# Substitutions in a nanobody against a DUF4242 domain-containing protein

The target is a DUF4242 domain-containing protein from Rhodobacterales.

Target sequence: MKHWLAIHTYSNNETKREWQSPPESGPSTDEEFIRIGTFKNAKCLQQWMGTEDFFFCHWKAETEDDIYQALKELGSDMTLQTVVYESHRFVSAYKLTGEEIAYPPFKPLSE

Starting nanobody, numbered sequentially: EVQLVESGGGLVQAGGSLRLSCVASGITERMYAMAWYRQPPGNERDWVATIFGDRLKYADSVKGRFTVSRDNAKNTLYLQMNSLEPEDTATYYCWDMVEQIWGQGTLVTVSS

A model of the two together, with the target as the first chain:
């Protein structure tokens, strides 16, 4: 399973307000949120939400299509535009393994 | 602990209709993130429909024919299946996304 950074951009002000407000019905704890983001082939491991027009999620999945299918099953694709980027190095103070850090393959700078 | 029990499956002719029910019991009441999946004979479980709050989402293969709904007073999730086709033959499962639990399933058989 690979690590992915997902960038989620709100479709409009109404969906932004919905995502940034506590719902009458919806996940109230981090435990509930993580469970809802758990699928056969993809799992949301972390979320970073600020006040911008977008937020980030950390997914674990084999392919990017596994993530898009999870978002489709959640219905999140109705409120968000999502792009994902493979992350070859994952290091977290919350999960130290003692393993050597990974290095991504070199790619020259783009314009 | 939440428990899910599906019912309403059976044998139906192609073009017919069935209504499945999923009754939830236990300490978690809000049923805000629920889904239907189905497992055709000899195949893996496929996603059918999701209800998340007021949002409804359907797999392309069932859109326009199936309708998911929820009755919070009865803690019951429904799947109305119309214009049934033989390829809809499967065991249908209710899934609670929050509790991460499956029901036992209810068999739907659509004959030609």
């Amino acid at each position: 399973m690979k690590h992915w950074l997902a960038i989620h951009t709100y479709s409009n002000n109404e969906t932004k307000r919905e995502w940034q407000s506590p719902p009458e019905s919806g996940p109230s704890t981090d435990e509930e949120f993580i469970r809802i983001g758990t699928f056969k082939n993809a799992k949301c491991l972390q979320q970073w939400m600020g006040t911008e027009d977008f937020f980030f999620c950390h997914w674990k999945a084999e392919t990017e299509d596994d993530i898009y299918q999870a978002l489709k099953e959640l219905g999140s694709d109705m409120t968000l535009q999502t792009v994902v980027y493979e992350s070859h190095r994952f290091v977290s103070a919350y999960k130290l393994t003692g393993e050597e850090i990974a290095y991504p393959p070199f790619k020259p700078l783009s314009e | 602990e939440v428990q899910l029990v599906e019912s309403g499956g059976g044998l139906v002719q192609a073009g017919g209709s069935l209504r499945l029910s999923c009754v939830a019991s236990g300490i978690t009441e809000r049923m805000y993130a629920m889904a239907w999946y189905r497992q055709p004979p000899g195949n893996e479980r496929d996603w059918v429909a999701t209800i998340f709050g007021d949002r409804l989402k359907y797999a392309d293969s069932v859109k326009g024919r199936f309708t998911v709904s929820r009755d919070n007073a009865k803690n019951t999730l429904y799947l109305q299946m119309n214009s049934l086709e033989p390829e809809d033959t499967a065991t249908y499962y209710c899934w609670d996304m929050v509790e991460q639990i499956w029901g036992q399933g209810t068999l739907v058989t659509v004959s030609s």

All structures and binding outcomes here are computed, and none has been checked by experiment.

## Q to R at position 100

Swap in Q to R at position 100 and the binder is predicted to end up far weaker. In CDR3, Q100 lies against target R35 and hydrogen-bonds to its backbone. The variant has no reliably modelled pose, possibly because two arginines repel here.

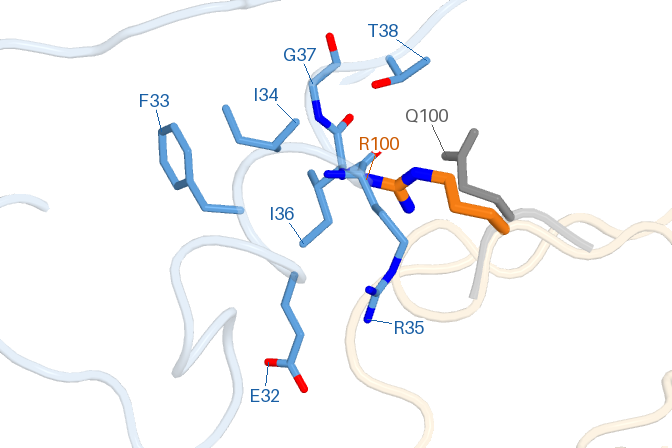
Q to R at position 100, overlaid on the earlier pose near target R35, with the old side chain gray, the new one orange and target residues blue. Here and below, any dashes link polar atoms that lie close in one sampled model; only those that persist from model to model count as bonds in the text.

## V to T at position 98

Once V to T at position 98 is considered, binding is expected to decrease. This CDR3 residue keeps its backbone hydrogen bond to target R35 but loses contact with I36, which probably prefers a methyl to a hydroxyl. Binder Y32 also loses target E32 and I36, while gaining P23.

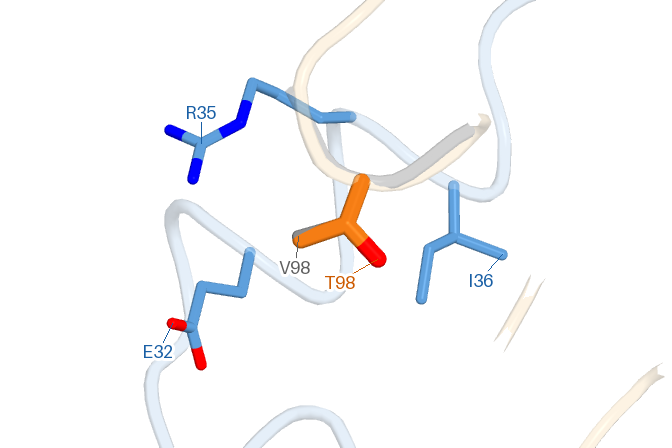
V to T at position 98, with target E32, R35 and I36.

## R to K at position 30

If R to K at position 30 is tested, it should come out ahead. In CDR1, R30 has no lasting target contact, whereas K30 rests against target E32 and forms a salt bridge. Both are positive, so geometry probably makes the difference. Binder M97 also gains contact with target L74, and K30 is carried forward.

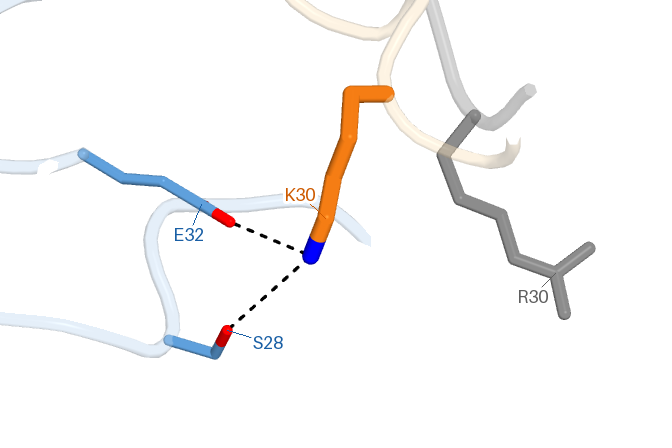
R to K at position 30, with target S28 and E32.

## T to N at position 50

Swap in T to N at position 50 and predicted binding becomes far weaker. In CDR2, T50 hydrogen-bonds to the backbone of target E73. The variant cannot be placed with confidence, suggesting that a bulkier amide fits poorly here.

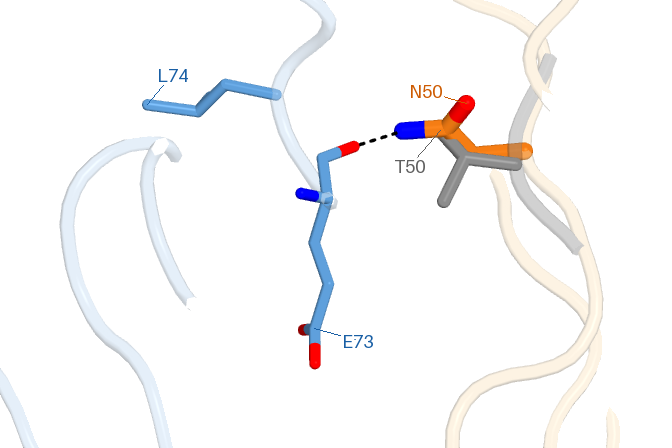
T to N at position 50, with target E73 and L74.

## K to T at position 30, Y to L at 32 and T to Q at 50

With K to T at position 30, Y to L at 32 and T to Q at 50, binding is expected to fall sharply. The original side chains provide two polar links to target E32, packing along its S25–P27 loop and the bond to E73. No dependable pose emerges, and the substitutions cannot be judged separately.

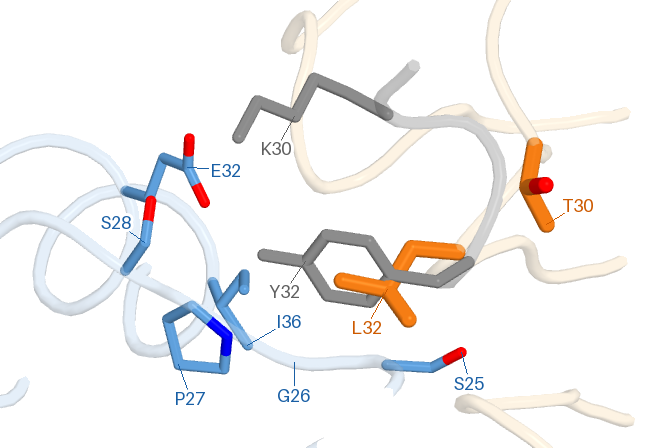
Y to L at position 32 and K to T at 30, overlaid on the earlier pose near target S25–S28 and E32.

## Y to S at position 32

If Y to S at position 32 is tested, it should fall far behind. Serine still touches target S25 and G26 but loses P27 and the hydrogen bond to E32. Binder K30 also loses its salt bridge, and F52 its contact with target L74, so this CDR1 ring may support its neighbours.

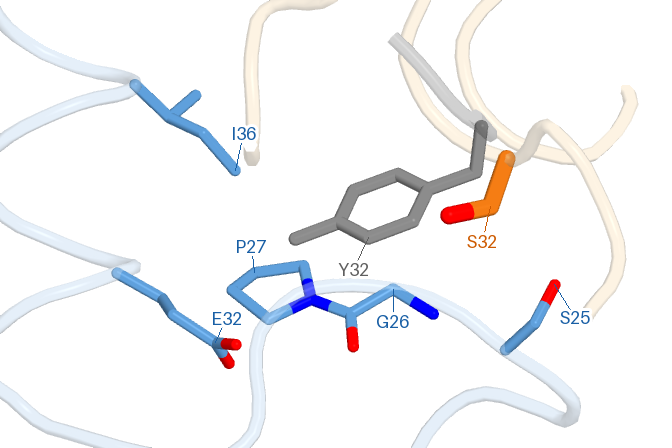
Y to S at position 32, with target S25–P27 and E32.

## K to R at position 57, M to R at 97 and V to Q at 98

Swap in K to R at position 57, M to R at 97 and V to Q at 98, and the modelled binder is weaker. In CDR2, R57 keeps the salt bridge to target D77 but sits near the positive K72. In CDR3, R97 gains target I36, T38 and a salt bridge to E73 but loses L74, while Q98 loses E32. Polar groups beside hydrophobic target residues may cost more than the new bonds return.

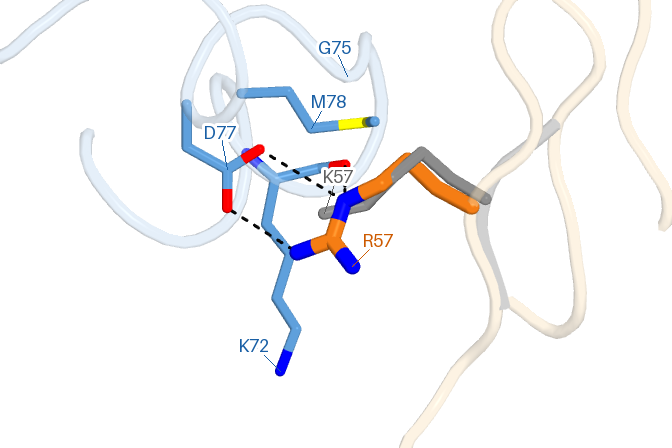
K to R at position 57, with target K72, G75, D77 and M78.

## R to Y at position 55, L to V at 56 and K to S at 57

Once R to Y at position 55, L to V at 56 and K to S at 57 are combined, binding is expected to decrease. Y55 touches target T79 and hydrogen-bonds to E18, while residue 56 still only grazes M78. S57 bonds to the backbone of target K72 but gives up the packing on K72, G75 and M78. CDR2 loses its salt bridges to both E18 and D77, a plausible cause.

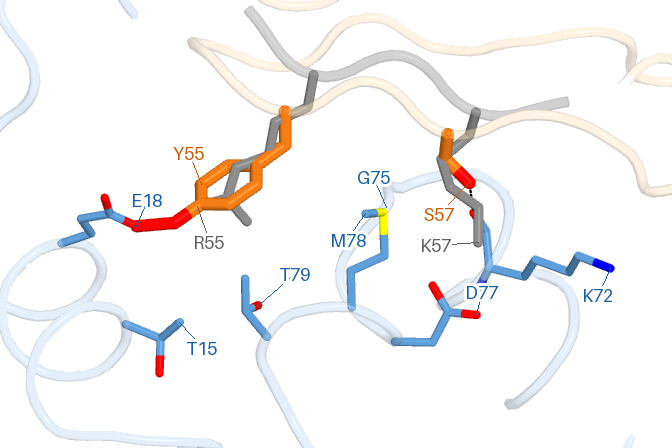
K to S at position 57 and R to Y at 55, with target E18, K72, D77 and T79.

## F to Y at position 52

If F to Y at position 52 is tested, it should come out about level with the best design so far. Either CDR2 ring packs against target I36 and L74, and the hydroxyl adds no bond. F52 stays.

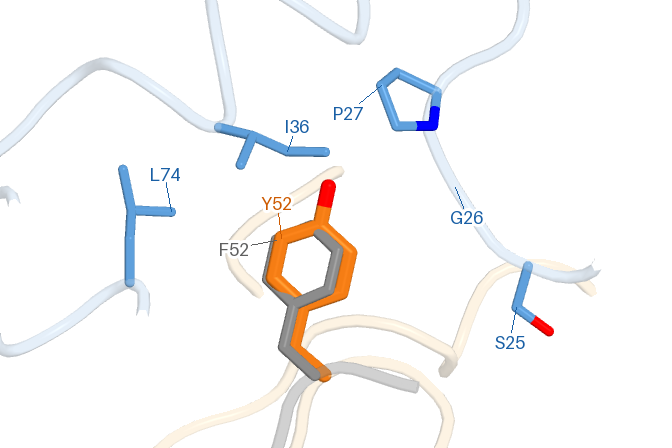
F to Y at position 52, with target P27, I36 and L74.

## F to Y at position 52 and K to R at 57

Swap in F to Y at position 52 with K to R at 57, and predicted binding is essentially unchanged. R57 preserves the lysine's packing and its salt bridge to target D77, despite the nearby K72. Y52 loses target L74 and binder Y32 its bond to E32, without evident cost. Neither substitution is kept.

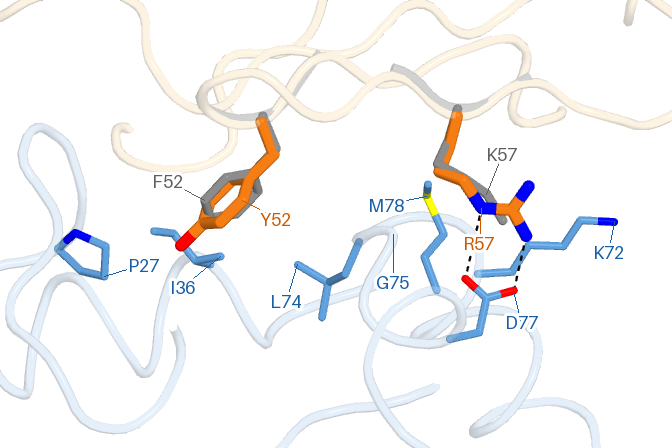
K to R at position 57 and F to Y at 52, with target I36, K72, L74 and D77.

## G to Q at position 53

With G to Q at position 53, binding is expected to stay level. Glycine in CDR2 only brushes target S25, whereas glutamine packs against it and bonds to its backbone. Binder K30 loses its packing on target E32, perhaps offsetting the gain, and G53 stays.

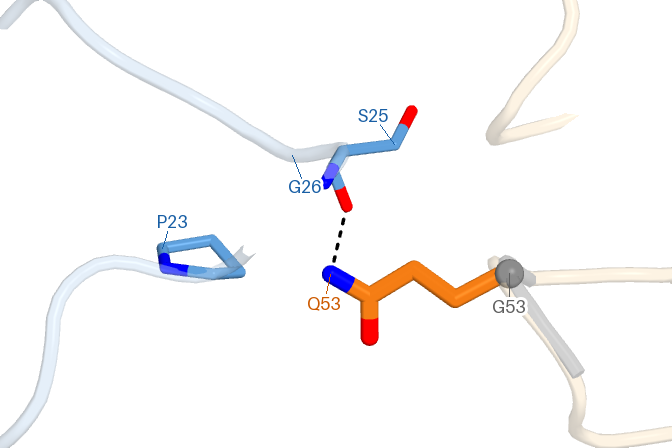
G to Q at position 53, with target P23, S25 and G26.

## K to R at position 57 and M to F at 97

If K to R at position 57 and M to F at 97 are tested together, they should come out ahead. R57 retains the lysine's contacts, and F97 adds target I36 to the F39 and L74 that methionine touches. Binder T50 gains target L74, while D60 loses its salt bridge to K72. Fuller hydrophobic packing is a plausible explanation, although neither substitution is tested alone. Both are carried forward.

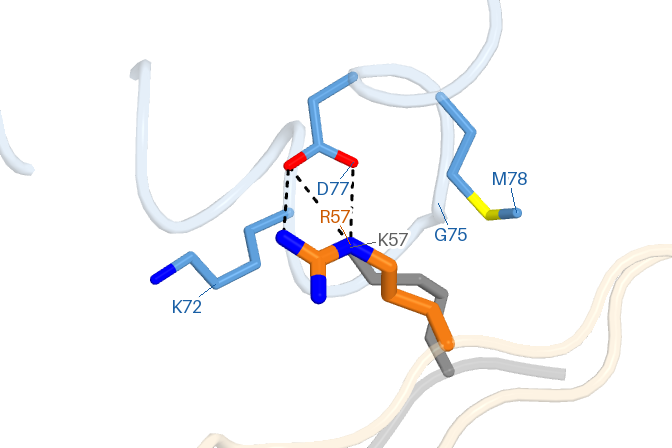
K to R at position 57, with target K72, G75, D77 and M78.

## T to S at position 50 and R to S at 55

Swap in T to S at position 50 and R to S at 55, and the binder is predicted to be far weaker. S50 keeps the bond to the backbone of target E73 but, lacking a methyl, stops packing on E73 and L74. S55 loses target E18, M78 and T79 entirely. Binder D60 regains its salt bridge, which apparently cannot compensate.

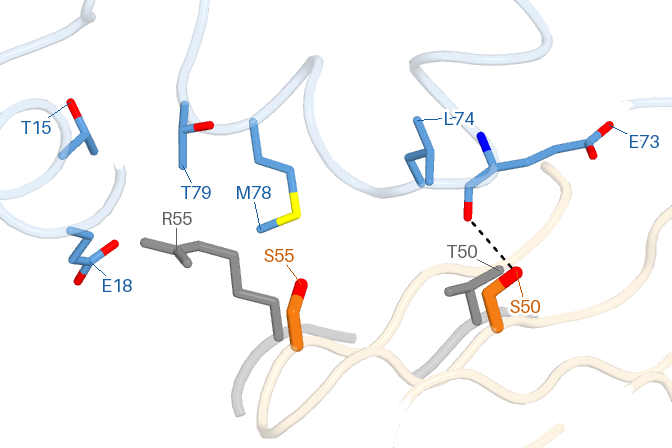
R to S at position 55 and T to S at 50, with target E18, E73, L74 and M78.

## F to L at position 52, L to F at 56 and Q to F at 100

Once F to L at position 52, L to F at 56 and Q to F at 100 are considered, binding is expected to drop steeply. L52 holds target L74 but loses I36, and F56 remains marginal. F100 lies against target R35 and T38 but cannot make glutamine's hydrogen bond. Either loss could contribute.

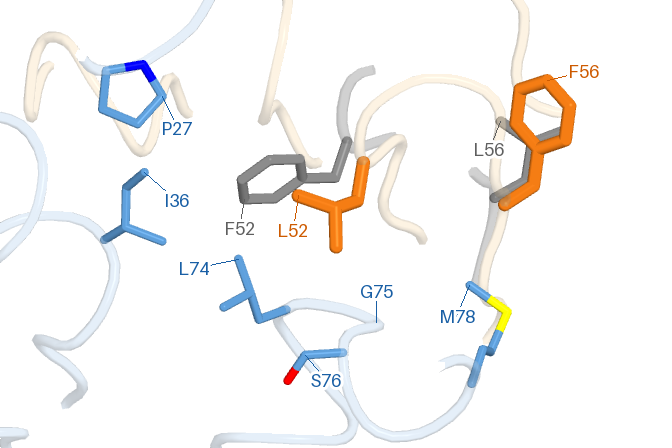
F to L at position 52 and L to F at 56, with target I36, L74 and M78.

## L to K at position 56

If L to K at position 56 is tested, it should finish about level. Both side chains scarcely reach target M78, which probably explains the tolerance. Binder D60 recovers its salt bridge to target K72 without a clear benefit, and L56 stays.

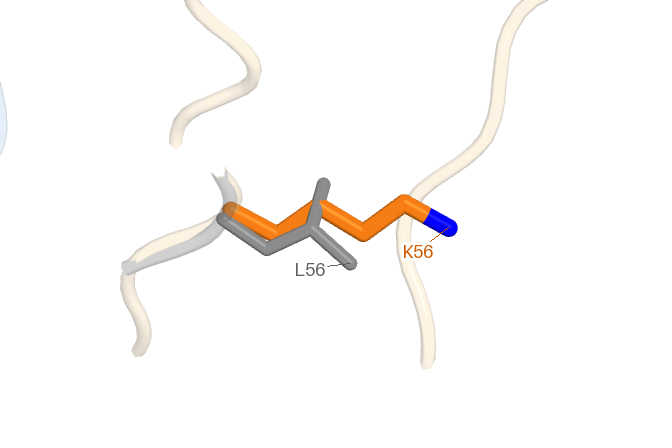
L to K at position 56, with no target residue close enough to draw.

## E to F at position 29, M to Q at 31 and G to R at 53

Swap in E to F at position 29, M to Q at 31 and G to R at 53, and the predicted binder is stronger. None of the old residues holds a steady target contact, and neither does F29. Q31 bonds through its backbone to target S25, while R53 packs against E18 and P23 and bonds to the backbone of E18. Binder F52 trades target I36 for W19. The wider footprint may explain the gain, and all three are carried forward without individual credit.

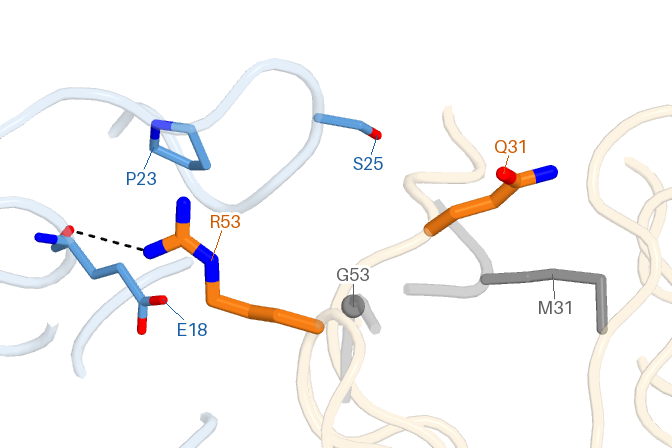
G to R at position 53 and M to Q at 31, with target E18, P23 and S25.

## R to V at position 53, R to Q at 57 and V to E at 98

With R to V at position 53, R to Q at 57 and V to E at 98, binding is expected to decrease greatly. V53 loses target E18 and P23, Q57 reduces the salt bridge with D77 to a hydrogen bond, and E98 brings negative charge near E32. Binder F52 also loses target W19, L74 and G75. These changes probably compound one another.

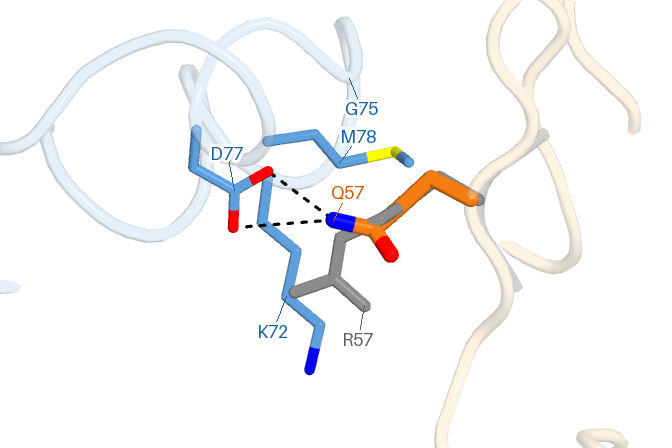
R to Q at position 57, with target K72, G75, D77 and M78.

## R to W at position 57

If R to W at position 57 is tested, it should come out behind. Tryptophan still touches target G75 and M78 but loses K72 and the salt bridge to D77. Binder F52 and R55 also shed contacts, suggesting that the bulky, uncharged ring disturbs CDR2.

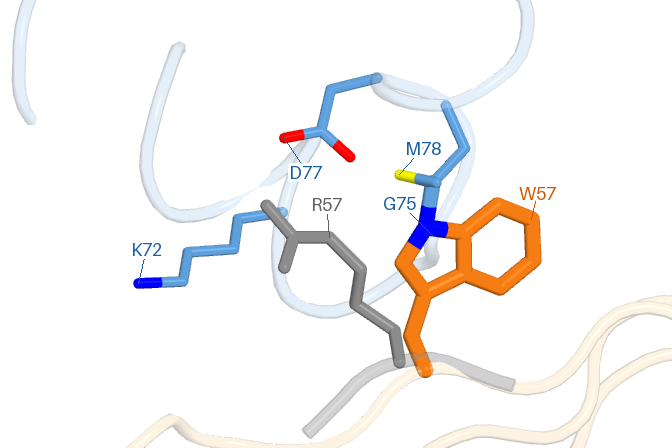
R to W at position 57, with target K72, G75, D77 and M78.

## What the target wants from a binder

The best design overall carries F29, K30, Q31, R53, R57 and F97. It has a confidently modelled interface and is predicted to bind far better than the starting nanobody.

Final sequence: EVQLVESGGGLVQAGGSLRLSCVASGITFKQYAMAWYRQPPGNERDWVATIFRDRLRYADSVKGRFTVSRDNAKNTLYLQMNSLEPEDTATYYCWDFVEQIWGQGTLVTVSS

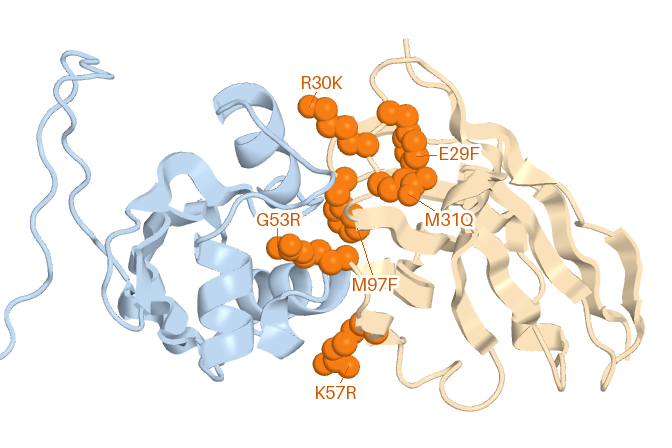
The final complex, with the target pale blue, the binder pale orange and side chains that differ from the start as orange spheres.

The predictions favor hydrophobic cover for target I36, F39 and L74, supplied by binder F97, V98 and an aromatic ring, F or Y, at position 52. They also favor Y32 along the target's P23–P27 loop, and T50 and Q100 for hydrogen bonds to the backbones of target E73 and R35. Framework Y37, E44 and W47 contact the target too but are never varied.

Around this core, the favored side chains are long and positive: K30 for target E32, R55 for E14 and E18, K or R at 57 for D77, and R53 against E18 and P23. Position 56 appears tolerant.

The predictions argue against serine at binder position 32, asparagine at 50, tryptophan at 57, threonine at 98 and arginine at 100. Evidence from combined substitutions, which is less certain, also discourages shortening residues 50, 52 and 55, removing the charges from CDR2 and placing acid near target E32.